The target is a YcnI-like domain-containing protein from Streptomyces.

Target sequence: MFVFNRAVRRGCRAALVATAVVVTAAGPAAAHVEVKSSNAKALAENVTLDFLAESESDTAGITELRIVLPEGIAPADVTYKEGPKGWEFAPTADGYTVKGPAVAPGVDAEYSVTVRQLPDAKDAAFKTLQTYSR

Starting antibody Fv, with heavy (HC) and light (LC) chains each numbered sequentially: VH: EVQLQESGPSLVKPSQTLSLTCSVTGDSDDPYTWNWIRKFPGNKLEYMGYIRSNGDTDYNPSLESRISITRDTSKNQYYLQLNSVTTEDTATYFCARSRILARGSYWGQGTTLTVSS VL: QAVVTQESALTTSPGETVTLTCRSSTGAITNNQSVNWVQEKPDHLFTGLIGGYSKRVPGVPARFSGSLIGDKAALTITGAQTEDEAIYFCALKHNNFWVFGGGTKLTVL

In silico complex, binder last:
């Protein structure tokens, strides 16, 4: 279970690359969210983040994922790449949502975004809330 | 249930271009990663590259100058092109579907290519 | 360049528990890496068994389990059966590429 695979610290353009594991789940429904990055070095640019939100329901489908971005990543720096059929990305004040037609009950929701630049931080936690169909 | 089937020539001459097709039945849902892998004589596997449902590709650096992976989503087909083949490209070629986070894989039956004069 | 190392061969008997291992030259395999296990049976029949280091592919028998043991990824077959005789490959995702191990030939006698 991982929210962000690795965070890299230290603070200038020639920053040392160190990889740290950040495991953060937000909210009960988001306890099983995995995040993988294409590059976990501090200040890495144009990084793809792949998200998987595990379904916690056999009777309802996931309709929305809401993300609160970690410090150092602004909503405007996030670009939606792909996700469940018919889903749309929208920025919020502190992150973004991806939402659309419910995925089948019991099916995990997976999507990808590109982040313009990773923060110069040890940790990057993506708090995630899952909403289900009624 | 998803099924993958590779097709293409079984024999190609050196310096020619290999073109293979992966035909998918049963499911074309996004988002997936569509992979090409080959198995050499001597049982070594080499990952060749992928195309994602959104069209993004990435290739094994050892093949990057010669490889192209493309798709036709309306036909549920994925294509491998490998230019300037040599006898060292003789292998069995597989396509495989995985999810974005690579949680498991479904493999085709493979198609054997011989590169010979 | 990452190298993935597996036992070249193991022998077991029906009903026994056997564990296959997978090691990376780049360091310890951790729970934040994508690890896949695939089985090859004769005539190039590849079947995905485990993804995400521990998640069974749907339809895979419960006797197959994936885990992390020390610095390695592991595939355990609890109560091996004669039909489990096969070559088992692990694959690690490094950056955007899968790196396959050399495969373990499992003999069940």
């Amino acid at each position: 279970m991982f929210v962000f695979n690795r965070a890299v610290r230290r603070g200038c353009r020639a920053a040392l690359v160190a990889t740290a594991v950040v495991v953060t789940a937000a909210g009960p429904a988001a306890a099983h969210v995995e995040v993988k990055s294409s590059n976990a070095k501090a200040l890495a640019e144009n990084v793809t983040l792949d998200f998987l939100a595990e379904s916690e329901s056999d009777t309802a489908g996931i309709t929305e994922l809401r993300i609160v971005l970690p410090e150092g990543i602004a909503p405007a720096d996030v670009t939606y790449k792909e996700g469940p059929k018919g889903w749309e990305f929208a920025p919020t004040a502190d992150g973004y949502t991806v939402k659309g037609p419910a995925v089948a009950p019991g099916v995990d929701a997976e999507y990808s975004v590109t982040v313009r630049q990773l923060p110069d931080a040890k940790d990057a936690a993506f708090k995630t809330l899952q909403t289900y169909s009624r | 249930e998803v099924q993958l089937q590779e097709s293409g020539p079984s024999l190609v001459k050196p310096s020619q271009t290999l073109s293979l097709t992966c035909s998918v039945t049963g499911d074309s849902d996004d988002p997936y990663t569509w992979n090409w892998i080959r198995k050499f004589p001597g049982n070594k596997l080499e990952y060749m590259g992928y195309i994602r449902s959104n069209g993004d590709t990435d290739y094994n650096p050892s093949l990057e100058s010669r490889i192209s992976i493309t798709r036709d989503t309306s036909k549920n087909q994925y294509y491998l092109q490998l230019n300037s083949v040599t006898t060292e490209d003789t292998a069995t070629y597989f396509c495989a579907r995985s999810r974005i986070l690579a949680r498991g894989s479904y493999w085709g039956q493979g198609t054997t290519l011989t590169v010979s004069s | 360049q990452a190298v993935v190392t597996q036992e070249s061969a193991l022998t077991t008997s029906p009903g026994e528990t056997v564990t296959l291992t997978c090691r990376s030259s780049t360091g310890a395999i951790t729970n934040n890496q994508s690890v896949n296990w695939v089985q090859e049976k004769p005539d190039h029949l590849f079947t995905g068994l485990i993804g995400g280091y521990s998640k069974r592919v749907p339809g895979v028998p419960a006797r197959f389990s994936g885990s992390l043991i020390g610095d390695k990824a592991a595939l355990t077959i609890t109560g091996a059966q004669t039909e489990d005789e096969a070559i088992y490959f692990c694959a690690l995702k490094h950056n955007n590429f899968w790196v396959f191990g050399g495969g373990t030939k499992l003999t069940v006698l």

All structures and outcomes here are computed predictions, and none has been tested experimentally.

The first trial makes HC p.Arg99Glu in CDR-H3, and predicted affinity falls. The substitution reverses a charge, but neither design docks reliably, so contacts cannot explain the result. The starting design remains the running best.

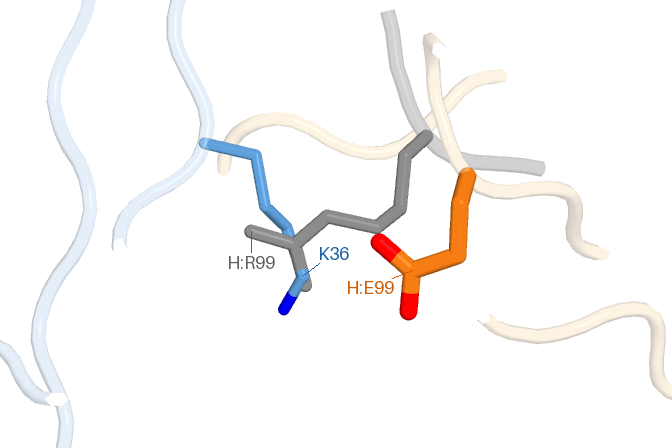
HC p.Arg99Glu and target Lys36, with the old binder overlaid on the new pose, the old side chain gray, the new one orange and the target blue. These views use one predicted model apiece and draw its polar contacts as dashes; some don't hold up in repeat predictions, and the text doesn't count them.

With HC p.Asn54Glu in CDR-H2, the antibody is predicted to bind more weakly. A neutral amide becomes a longer acid, but the binding mode is still uncertain and offers no explanation. The substitution is dropped.

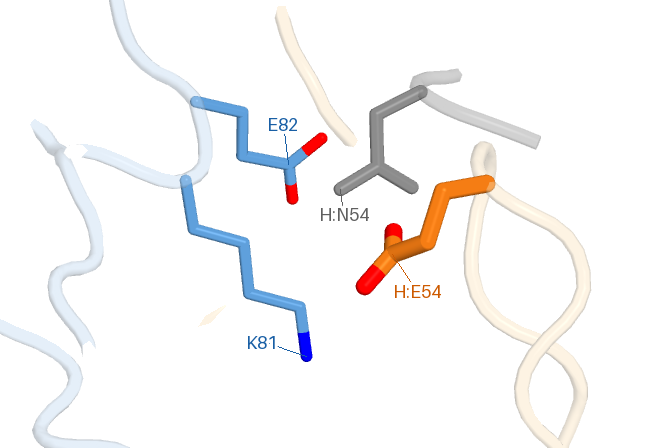
HC p.Asn54Glu with target Lys81 and Glu82.

HC p.Pro31Ser in CDR-H1 raises predicted affinity sharply and becomes the running best. The antibody now adopts a defined pose, in which HC Ser31 grazes target Glu82, Gly83, Pro84 and Glu110. These contacts seem too light to explain the gain. Removing the rigid proline may instead let the loop settle against the target.

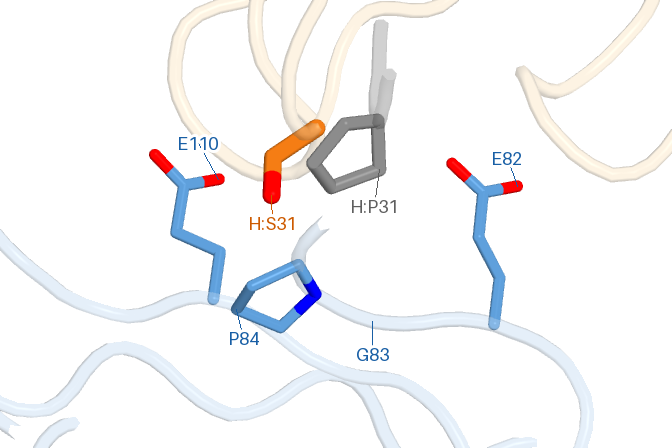
HC p.Pro31Ser with target Glu82, Gly83, Pro84 and Glu110.

For HC p.Asn54Asp, predicted affinity falls, and asparagine stays. Its hydrogen bond to the backbone of target Lys81 disappears, and aspartate makes no lasting contact. An amide can donate a hydrogen bond whereas a carboxylate cannot, which may be why both acids fare worse here.

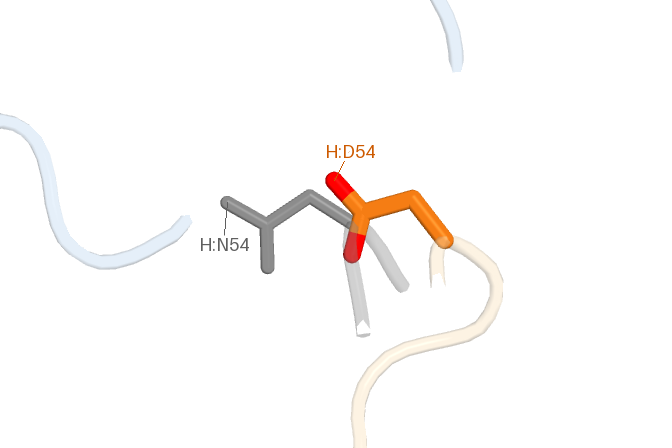
HC p.Asn54Asp, with the old binder overlaid on the new pose and no target residue near enough to draw.

HC p.Tyr32Asp in CDR-H1 is predicted to bind far more weakly and is discarded. The tyrosine only brushes target Glu82, yet without it the pose becomes uncertain. The ring may support the loop, or the new acid may repel that glutamate.

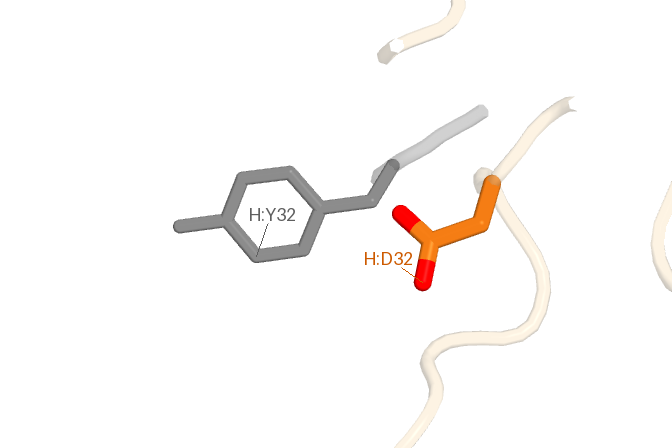
HC p.Tyr32Asp, with no target residue within drawing range.

The next trial, LC p.Ser34Leu in CDR-L1, lowers predicted affinity steeply and is not kept. Serine rests against target Lys36, whereas the leucine variant has no reliable placement. There may be too little room for a larger side chain.

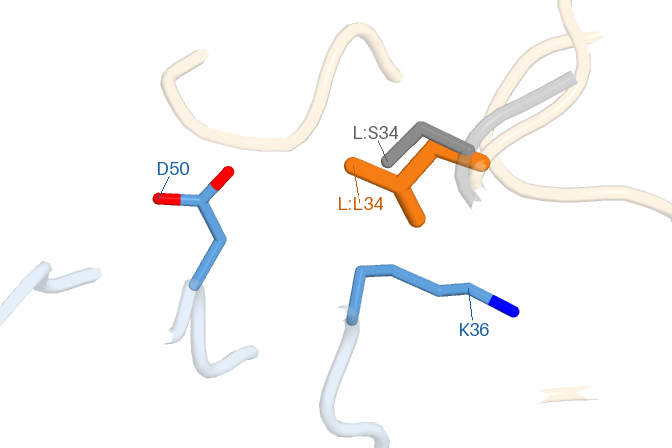
LC p.Ser34Leu with target Lys36 and Asp50, the variant overlaid on the earlier pose.

Predicted affinity falls with HC p.Arg99Tyr, so arginine is retained. It lies against target Glu110 and forms a salt bridge with it, while tyrosine makes only glancing contact. LC Gln33 gains a backbone hydrogen bond to target Lys36, but LC Tyr53 loses its packing there. The poorer results with both tyrosine and glutamate suggest that HC position 99 needs a positive charge.

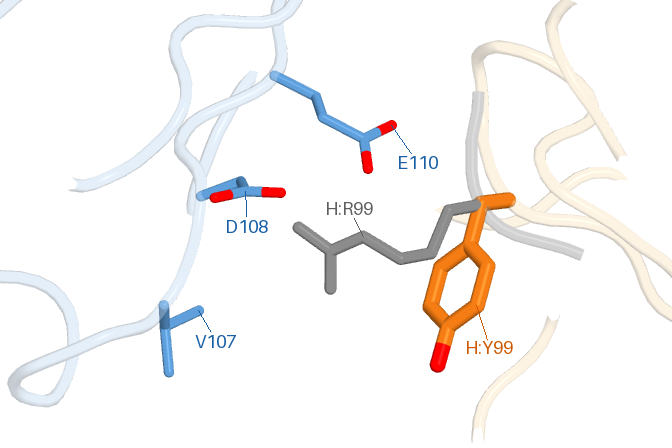
HC p.Arg99Tyr with target Val107, Asp108 and Glu110.

HC p.Arg52Trp + LC p.Tyr53Phe, in CDR-H2 and CDR-L2, is predicted to bind more tightly and becomes the running best. HC Arg52 has a salt bridge to target Asp50, a hydrogen bond to Ser112 and contact with Glu82, but sits near the like charge of Lys81. Tryptophan trades this arrangement for packing against target Thr48, Lys81, Glu82 and Ser112. LC Tyr53 packs against target Lys36 alone, while phenylalanine also reaches Glu34, Val35, Phe51 and Leu52.

Elsewhere, HC Ser31 gains a hydrogen bond to the target Gly83 backbone, the HC Tyr32 backbone bonds to target Glu82, and HC Ser53 packs against that glutamate. LC Gly52 loses its backbone bond to target Lys36. Broader ring packing and relief of repulsion are plausible causes of the gain, but neither substitution can be credited alone.

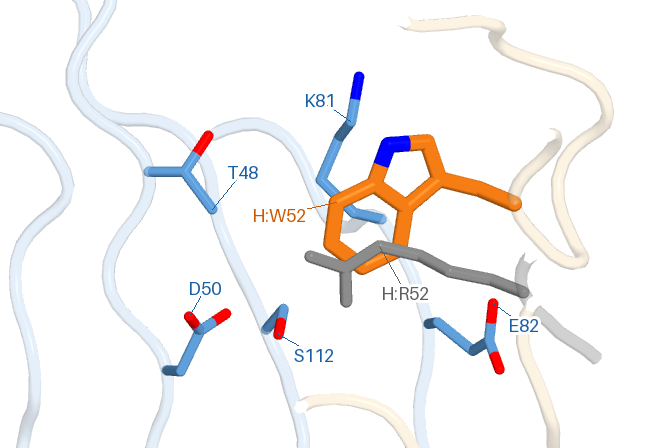
HC p.Arg52Trp with target Thr48, Asp50, Lys81, Glu82 and Ser112.

LC p.Ser34Asp lowers predicted affinity and is set aside. Like serine, aspartate touches target Lys36, but it brings a negative charge close to target Asp50, and HC Ser53 loses its packing on target Glu82. Together with the leucine result, this suggests a preference for a small, neutral residue.

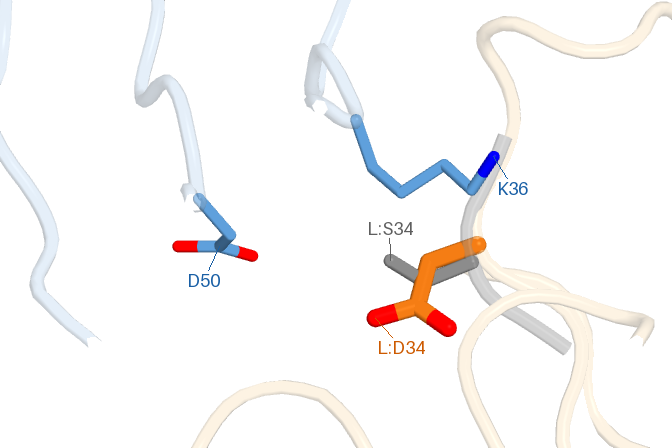
LC p.Ser34Asp with target Lys36 and Asp50.

Weaker binding is predicted for HC p.Ser31Asn + LC p.Asn96Thr, and neither is kept. HC Asn31 only skims target Glu82 to Pro84, lacking the serine's packing and its bond to the Gly83 backbone. In CDR-L3, Asn96 hydrogen-bonds to target Ser38, Thr48 and the Asn46 backbone, whereas threonine merely grazes Thr48.

HC Asp30 and Ile100 gain contact with target Lys85 and Ser112, respectively. However, HC Trp52 parts from target Thr48, LC Ser34 from Lys36, and LC Asn95 loses its bond to Asn39. The lost hydrogen bonds probably matter, although either substitution could be responsible.

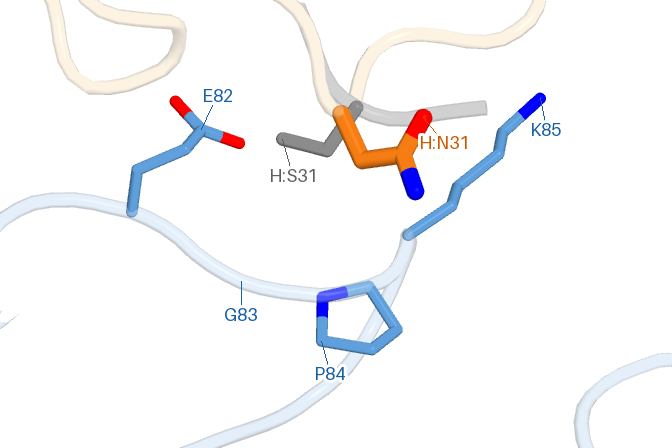
HC p.Ser31Asn with target Glu82, Gly83, Pro84 and Lys85.

LC p.Phe53His leaves predicted affinity about level, and phenylalanine stays. Histidine replaces the broad packing with a hydrogen bond to target Lys36. LC Asn32 gains a bond to the target Val35 backbone and the LC Gly52 backbone regains its bond to Lys36, while LC Ser34 loses contact there. The polar gains appear to offset the lost packing.

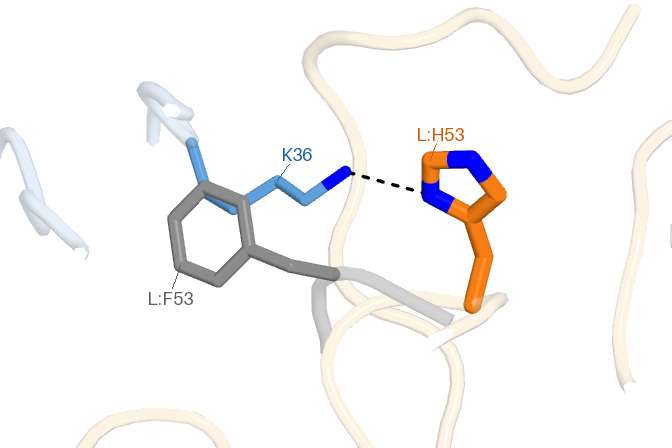
LC p.Phe53His with target Lys36, the old binder overlaid on the new pose.

Predicted affinity falls sharply with HC p.Asn54Tyr + LC p.Phe53Trp, and the pair is discarded. HC Asn54, now only lightly touching target Tyr80 and Lys81, gives way to a tyrosine bonded to the target Gly86 backbone. LC Trp53 keeps the phenylalanine's contacts and adds target Asp50. Yet HC Ser31 and Tyr32 lose their bonds to target Gly83 and Glu82, and HC Trp52 leaves Thr48. One or both larger rings may displace the heavy-chain loops.

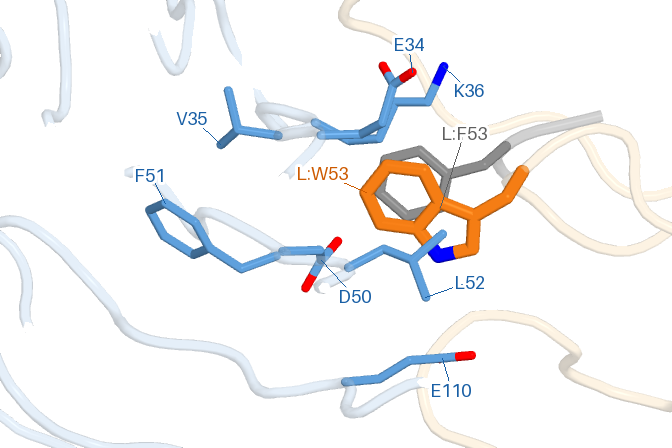
LC p.Phe53Trp with target Glu34 to Lys36, Asp50 to Leu52, and Glu110.

HC p.Asp29Glu in CDR-H1 makes little difference to predicted affinity and is not adopted. Both acids just reach target Lys85, suggesting a peripheral position where extra length adds nothing.

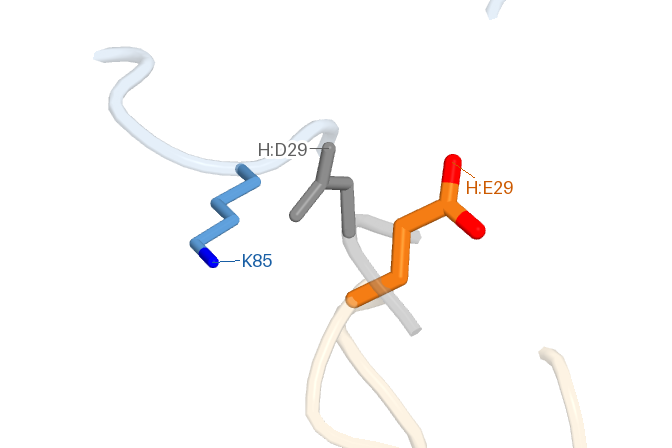
HC p.Asp29Glu with target Lys85.

With LC p.Asn95Ser in CDR-L3, predicted affinity is essentially unchanged, and the running best stands. The main-chain hydrogen bond with target Ser38 survives, but the side-chain bond to target Asn39 does not. HC Ser31 also loses its bond to target Gly83, and HC Ser53 its packing on Glu82. These lost contacts appear dispensable.

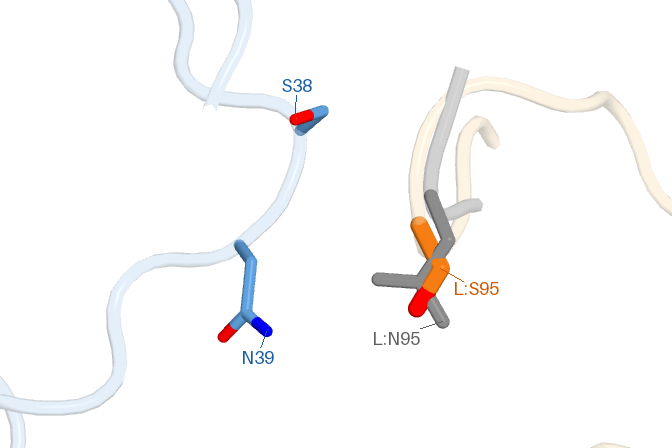
LC p.Asn95Ser with target Ser38 and Asn39.

HC p.Ser53Gly + LC p.Phe53Arg is predicted to bind more weakly and is dropped. In CDR-H2, glycine keeps the backbone hydrogen bond to target Glu82 but loses the serine's packing, and HC Tyr32 loses its bond to the same residue. LC Arg53 contacts only target Glu34, through packing and a backbone bond, giving up the rest of the phenylalanine's patch. Reduced packing may explain the fall, but the two effects cannot be separated.

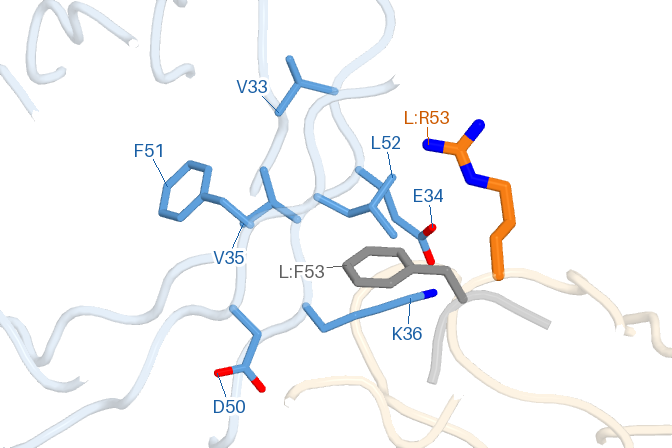
LC p.Phe53Arg with target Val33 to Lys36 and Asp50 to Leu52.

For LC p.Lys93His in CDR-L3, predicted affinity rises, giving a new running best. Lysine forms a salt bridge with target Asp50, whereas histidine packs against target Ser38 and Thr48. LC Asn96 also gains a hydrogen bond to the Thr48 backbone. The compact ring may seat the loop more closely, outweighing the lost charge pair.

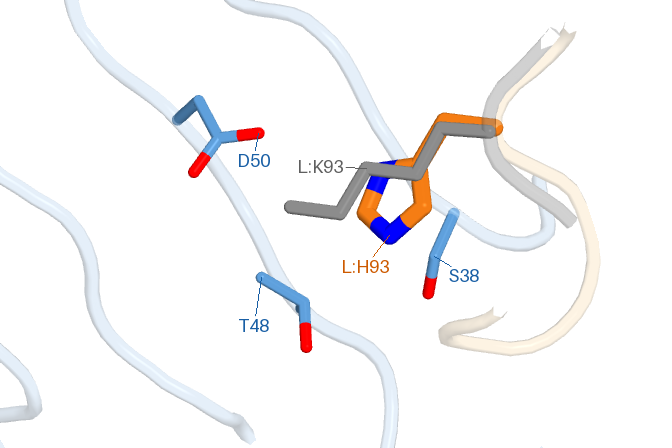
LC p.Lys93His with target Ser38, Thr48 and Asp50.

HC p.Tyr32Asp + HC p.Leu101Asn brings a large fall in predicted affinity and is not kept. HC Tyr32 lightly touches target Glu82 and Leu101, in CDR-H3, has no persistent contact, yet the variant no longer docks reliably. HC p.Tyr32Asp alone has the same effect in the earlier trial, so it may suffice here, leaving the role of HC Leu101 unresolved.

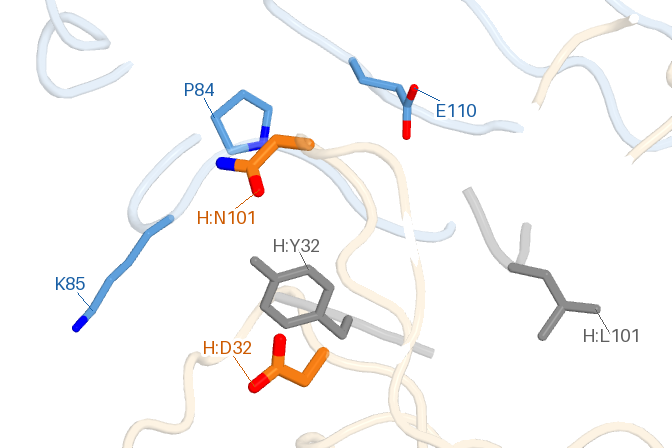
HC p.Tyr32Asp + HC p.Leu101Asn with target Pro84, Lys85 and Glu110, the variant overlaid on the earlier pose.

The best design overall carries HC p.Pro31Ser + HC p.Arg52Trp + LC p.Tyr53Phe + LC p.Lys93His. It has a confidently modelled interface and is predicted to bind far more tightly than the starting antibody.

Final sequence: VH: EVQLQESGPSLVKPSQTLSLTCSVTGDSDDSYTWNWIRKFPGNKLEYMGYIWSNGDTDYNPSLESRISITRDTSKNQYYLQLNSVTTEDTATYFCARSRILARGSYWGQGTTLTVSS VL: QAVVTQESALTTSPGETVTLTCRSSTGAITNNQSVNWVQEKPDHLFTGLIGGFSKRVPGVPARFSGSLIGDKAALTITGAQTEDEAIYFCALHHNNFWVFGGGTKLTVL

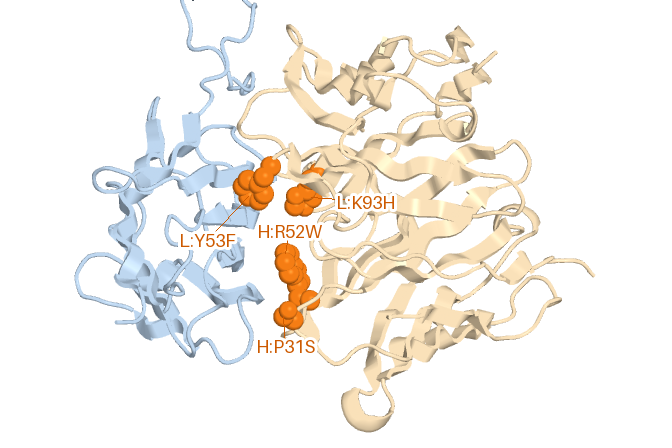
The final complex, with the target pale blue, the binder pale orange and the side chains that differ from the start as orange spheres.

On the heavy chain, the predictions favor a broad aromatic residue at position 52, lying across target Thr48, Lys81, Glu82 and Ser112. Small polar residues suit its neighbors, with HC Ser53 bonding to target Glu82 and HC Asn54 to the Tyr80 backbone. HC Asp56 and Arg99 supply complementary charges to target Lys81 and Glu110. In CDR-H1, Ser31 and Tyr32 are preferred despite little direct contact.

On the light chain, the predictions favor a medium-sized ring at position 53, either phenylalanine across target Glu34 to Lys36 and Asp50 to Leu52, or histidine bonded to Lys36. The backbone of LC Asn31 to Gln33 bonds to target Lys36 and Ser37, with a small, neutral LC Ser34 alongside. LC His93 packing and LC Asn96 hydrogen bonds suit target Ser38 and Thr48, while a salt bridge to target Asp50 appears unnecessary.

The predictions disfavor proline at HC 31, acids at HC 32 and 54, loss of positive charge at HC 99, bulk or negative charge at LC 34, and larger rings at HC 54 and LC 53 together.